# A minibinder against a gammaproteobacterial TIR domain

The target was a TIR domain-containing protein from Gammaproteobacteria, possibly one domain of a longer chain.

Target sequence: MKIFVSYTTRDSIINHQSLAALVEPISIFGKPFIDLIHNDSEDKQARVESELKESNILLLLRTNSIQYSKWVKWEVTTALNLGIPIKMINVENMMPTNSQLIAAIQG

Starting minibinder, 80 residues: NNSDLTPEERARLNKILGPLFKQLIALGSRLFEKAGLSALDFDKLRKGASPSDFKEFMSLFNKLDKFYKRVMANFQPPIR

Co-folded model of the target and the binder:
Amino acid sequence: MKIFVSYTTRDSIINHQSLAALVEPISIFGKPFIDLIHNDSEDKQARVESELKESNILLLLRTNSIQYSKWVKWEVTTALNLGIPIKMINVENMMPTNSQLIAAIQG
Amino acid sequence: NNSDLTPEERARLNKILGPLFKQLIALGSRLFEKAGLSALDFDKLRKGASPSDFKEFMSLFNKLDKFYKRVMANFQPPIR
């Protein structure tokens, strides 16, 4: 299962360190793609496009500022158009726990 | 080519897109709770949400998608 993670770094809880810490917990369920961690491509937009189109689910980390992210808006609208299921986790003060990941990904 | 947007036009469209997106996600979250949906996708929404809720979601999505396709024609490097 390929899991595309959608997020904005506009909310400080979402950053390189906190996203990197999600790789291992998510890997229990499938192969995560986190743009900030995994996108080493010369054409970063093309890489995000191809990874999303190949994904089985989009995992949205819902934080207060996602409406200001062009990436999140594009990723959500594209997933809907392609029939890729969108799973949401509300993220306020803490990154998702393992139980939240289980409930969202397997639910 | 008339697909290019000025910085001012892009900023104006982004001001419209933000509220539409926030409403779409809020409606999606309510449908998770109200209709017991496990994911957002059109097939699950059509089958699981009431006809009026599905119509509202599709209205918000169609507006968002139309404006977003115009903005994406000139997509900037990612600021997540």

The site comprised the target's largely helical stretch from I66 to N81, strand residues around R62 and I86, and a patch around Y7 and D35. All structures were computer models, and every effect on binding was predicted from them rather than measured. Each mutant was built on the running best, and all mutations were in the binder.

## Helix 1 and the target's helical face

F21V shortened a phenylalanine that lay against target I66, Q67, V72, K73 and V76. Predicted effect on the binder's hold: far looser. The mutant could not be placed reliably, probably because valine was too small to cover the patch beneath the ring.

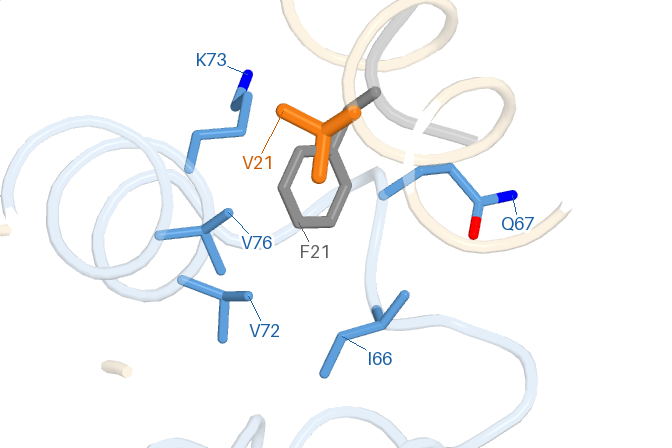
F21V beside target I66, Q67, V72, K73 and V76, with the old side chain gray, the new one orange and target residues blue. Each close-up shows one of several predicted models, with close polar atoms joined by dashes; the text goes by what most predictions agree on, which may be fewer bonds.

L17V+L40V replaced two leucines: L17 rested on target K73, and L40 made a backbone-to-backbone hydrogen bond with target I86. By the model's reckoning, this was a much weaker binder than the running best. No dependable complex emerged. Valine's shorter reach could have mattered at either position.

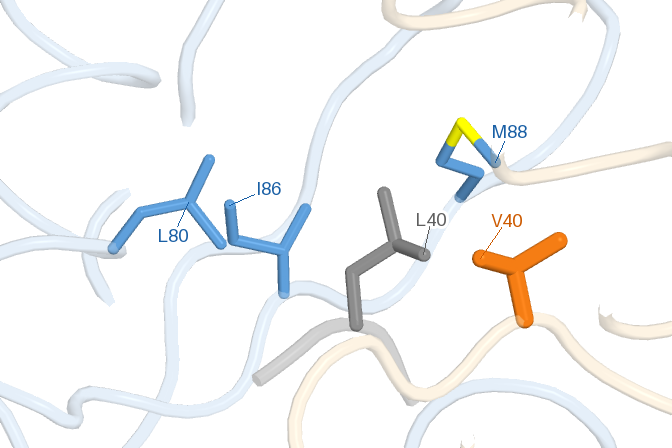
L40V, overlaid on the earlier pose, with target L80, I86 and M88.

L24Y put an aromatic ring where leucine had only grazed target L80. Following this mutation, the binder was expected to bind far less tightly. Its position on the target became uncertain, perhaps because there was no room for tyrosine.

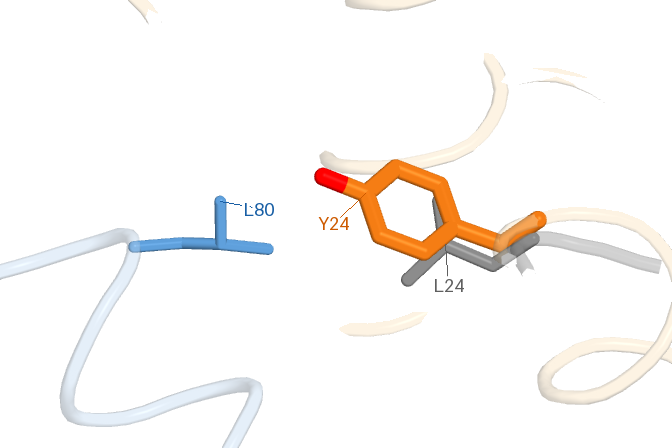
L24Y with target L80.

G18A added a methyl group to a glycine in faint contact with target Q67. When it was modeled, the complex was stabilized, and the mutant became the running best. A18 sat against target Q67 and Y68. The methyl probably filled a small gap, and alanine also favors a helix more than glycine does.

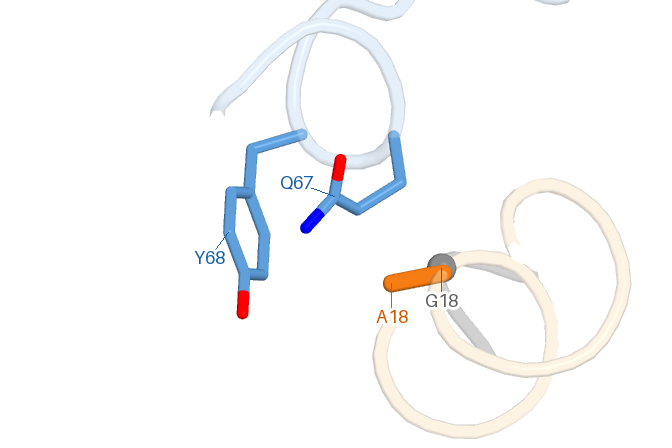
G18A with target Q67 and Y68.

## The target's strand edge and the binder's tail

D41S removed a negative charge from a loop residue that brushed target L80 and P85. As for predicted binding, the mutant was about equal to the running best and was not kept. S41 made the same light contacts, and binder F61 gained one with target N81. The aspartate's charge apparently contributed little.

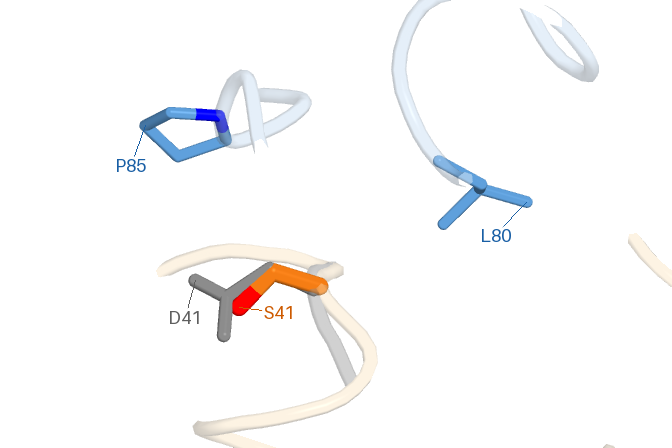
D41S with target L80 and P85.

S29W+R80Y replaced two polar residues. S29 hydrogen-bonded to target R62. The binder's terminal R80 formed salt bridges with target D35 and E75, lay against target Y7 and W71, and hydrogen-bonded to target Y7 and, through its backbone, T8 and S69. If tested, this mutant would be expected to fall far behind the running best.

W29 reached target M88, I89 and N90, but Y80 held no lasting contact. Losing the arginine's network was a plausible cause, since tyrosine cannot form those salt bridges, although the bulky tryptophan may have contributed.

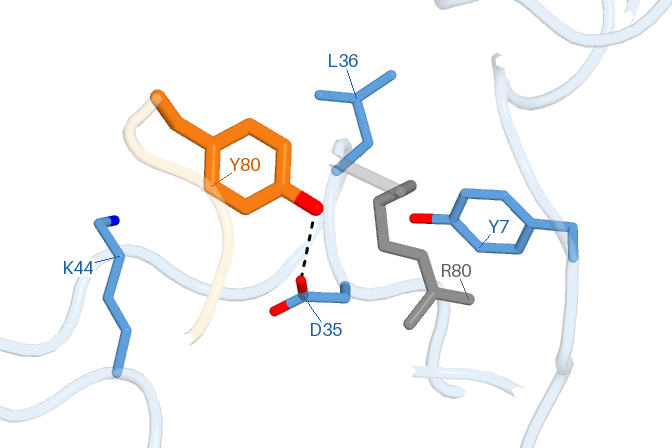
R80Y, with the old binder overlaid on the new pose, near target Y7, D35, L36 and K44.

A39G removed a methyl group nestled against target P85 and K87. Computed effect on the binder's hold: far looser. G39 only skimmed target M88, binder F32 lost its packing there, and binder K44 approached the like-charged target K87. The missing methyl and added flexibility probably let the loop slip along the strand.

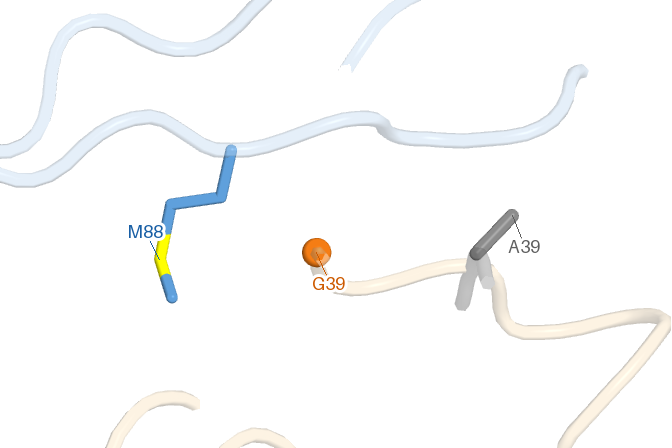
A39G, with the old binder overlaid on the new pose, near target M88.

K22A+A39P trimmed a lysine lying on target Q67 and put proline at that same alanine. The model judged this a much weaker binder than the running best. It found no convincing placement. Proline may have distorted the loop next to its backbone hydrogen bonds, but its effect could not be separated from that of K22A.

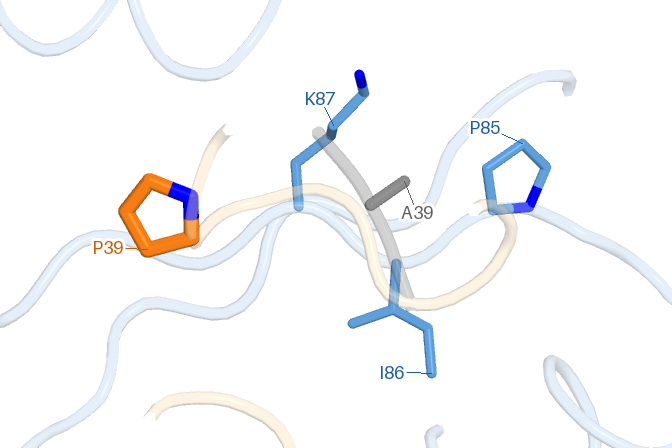
A39P, overlaid on the earlier pose, with target P85, I86 and K87.

F61I+F75L removed two rings: F61 had covered target T77 and L80, and F75 had leaned on target K70. Following these mutations, predicted binding was far less tight. The complex was poorly defined, suggesting that a smaller aliphatic side chain could not stand in for at least one ring.

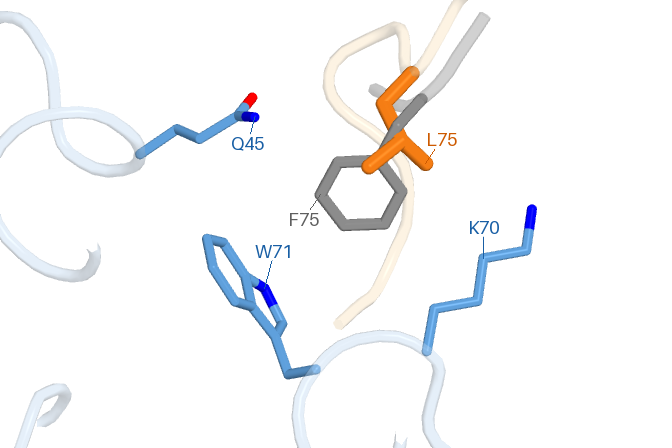
F75L, overlaid on the earlier pose, with target Q45, K70 and W71.

L40H+R80W changed the leucine whose backbone paired with target I86 and the arginine that bridged target D35 and E75. When the pair was modeled, the complex was strongly destabilized. No trustworthy arrangement was found. A more polar residue at the strand, an uncharged tail, or both could have been responsible.

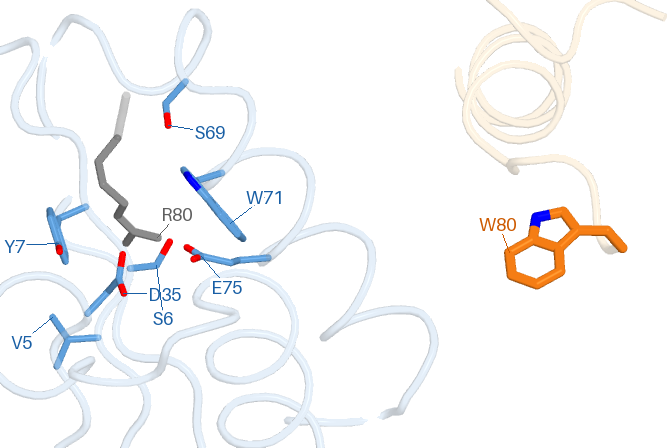
R80W, overlaid on the earlier pose, with target residues including Y7, D35, W71 and E75.

## Helix 3 and the loop beyond it

L64Y+P78S changed a leucine resting on target T77 and a proline that lay against target K70 and W71, with a backbone hydrogen bond to the latter. Regarding predicted binding, the mutant held more tightly, and both mutations joined G18A in the running best.

Y64 kept the packing on target T77 and added a hydrogen bond, while S78 retained the backbone bond. Binder Y68, M72 and F75 gained contacts with target T77, K70 and W74, respectively, whereas binder I25, F57 and F61 lost theirs with target M88, L80 and T77. Tyrosine may have suited the partly polar threonine, or serine may have let the tail settle better.

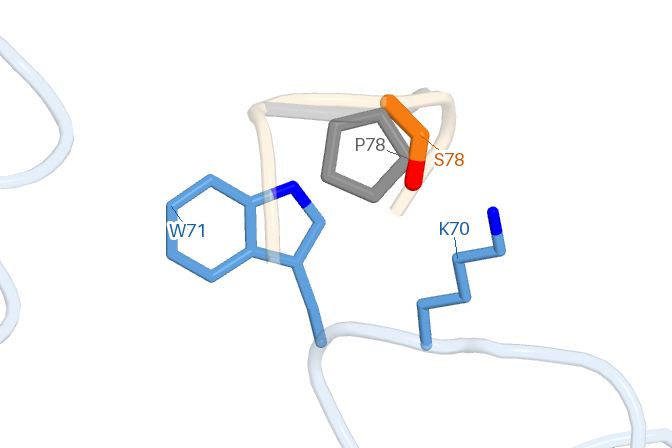
P78S with target K70 and W71.

N62H altered a helix 3 residue with no persistent target contact. In a test, it would be expected to finish level with the running best, and it was not carried forward. H62 did not engage the target either, which probably explained the indifference.

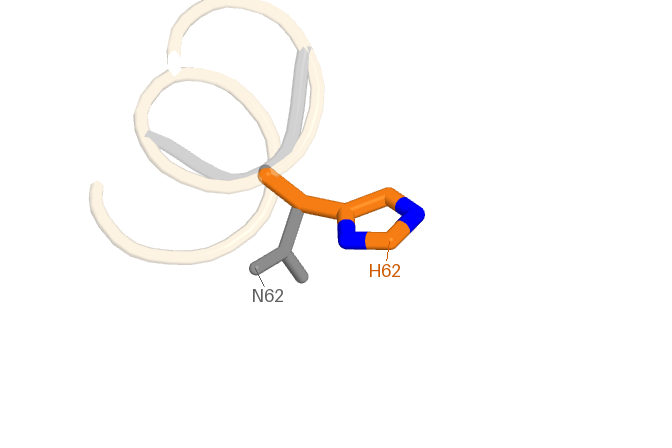
N62H, with no target residue close enough to draw.

## Helices 1 and 2 and their connecting loop

D41F+K44V made two charged residues hydrophobic. D41 had lightly touched target L80, G83 and P85, and K44 had grazed target P85. Predicted effect on the binder's hold: much looser. The binder sat differently, and neither new residue kept a target contact. The faint original contacts did not explain so large a loss.

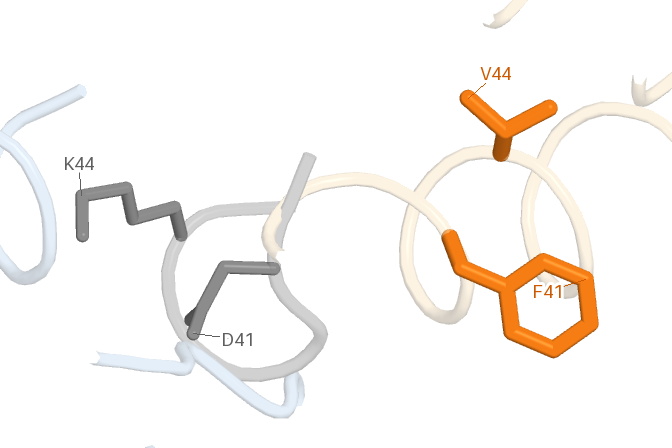
D41F+K44V, with the old binder overlaid on the new pose and no target residue close enough to draw.

F21A+K22R removed the ring spanning target I66, Q67, V72, K73 and V76, and exchanged the lysine on target Q67 for arginine. By the model's estimate, the mutant was far weaker than the running best. The binder shifted, bringing A21 onto target T77 and L80, and R22 onto target N81. As with F21V, losing the ring probably removed an anchor, although K22R was not examined alone.

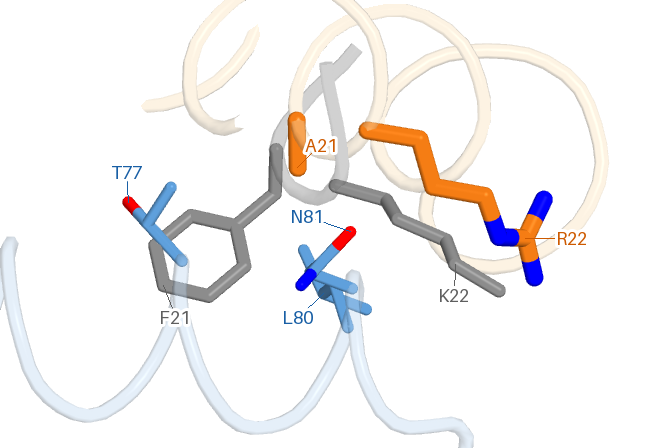
F21A+K22R, with the old binder overlaid on the new pose, near target T77, L80 and N81.

N14E+F32M changed an asparagine with no stable target contact and a phenylalanine lying on target M88. Following these mutations, the binder was predicted to bind more tightly, and both entered the running best. E14 formed a salt bridge with target K70. M32 only brushed target I86 and M88, while binder I25 regained its contact with the latter. The new charge pair was a plausible source of the gain, but repacking around methionine could also have helped.

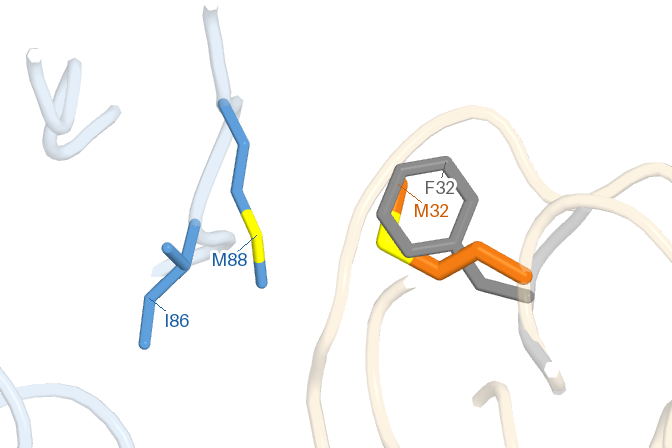
F32M with target I86 and M88.

I25Y+A26D replaced an isoleucine set against target L60, R62 and M88, and an alanine just touching target R62. In the model, the complex was about as stable as before, and the pair was not kept. Y25 lay on target R62 and I66 and hydrogen-bonded to target Q67, while D26 formed a salt bridge with target R62. These gains may have been offset as binder F21 lost contact with target I66, and binder P77 with target W71.

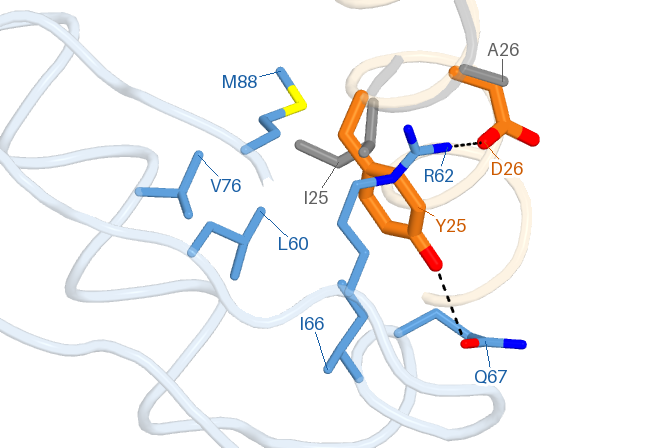
I25Y+A26D with target L60, R62, I66, Q67, V76 and M88.

L40G removed the side chain of a leucine that now rested on target L80 and M88 while its backbone paired with target I86. As to computed binding, the mutant held far more loosely than the running best. G40 scarcely reached target I86, and binder S38 lost its backbone hydrogen bond to target K87. The leucine probably both covered hydrophobic surface and steadied the loop for backbone pairing.

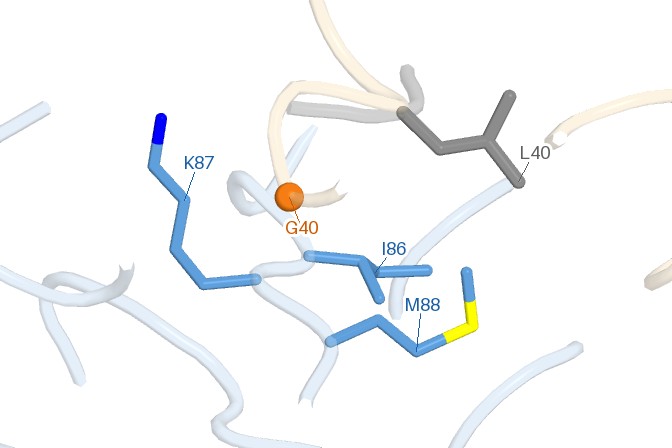
L40G, with the old binder overlaid on the new pose, near target I86, K87 and M88.

## The whole interface

The best design carried N14E+G18A+F32M+L64Y+P78S. It was predicted to bind far better than the start, with a confidently modeled interface.

Final sequence: NNSDLTPEERARLEKILAPLFKQLIALGSRLMEKAGLSALDFDKLRKGASPSDFKEFMSLFNKYDKFYKRVMANFQPSIR

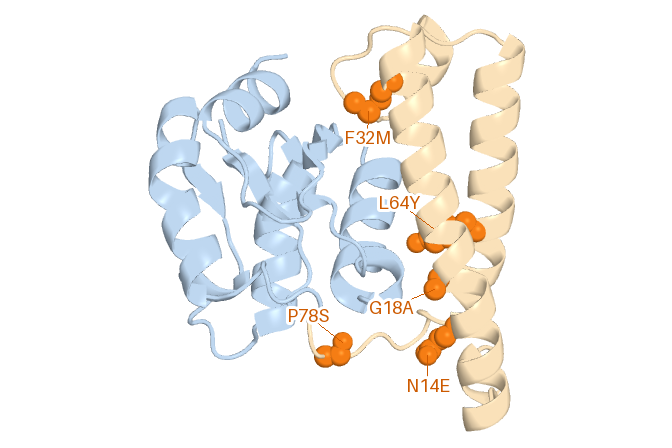
The final complex, with the target pale blue, the binder pale orange and side chains that differ from the start as orange spheres.

On helix 1, the predictions favored a large aromatic residue, F21, over the target patch from I66 to V76, with alanine rather than glycine at binder position 18 and leucine rather than tyrosine at 24. At the target's strand edge, they favored a small side chain at binder A39 and a longer hydrophobic one at L40. Glycine at either position was very costly.

Evidence from paired mutations was less direct. It favored complementary charges, with binder E14 facing target K70 and binder R80 facing target D35 and E75. It also supported retaining the binder's F61 and F75 rings and placing a hydrogen-bonding Y64 against target T77. Binder M32 and S78 came with gains but had no separately established benefit.

The predictions argued against shrinking the hydrophobic anchors, loosening the strand-binding loop, making binder positions 41 and 44 both hydrophobic, or trading the terminal arginine for an aromatic residue. Extra polar bonds around target R62 and Q67 brought no predicted advantage when packing was lost elsewhere.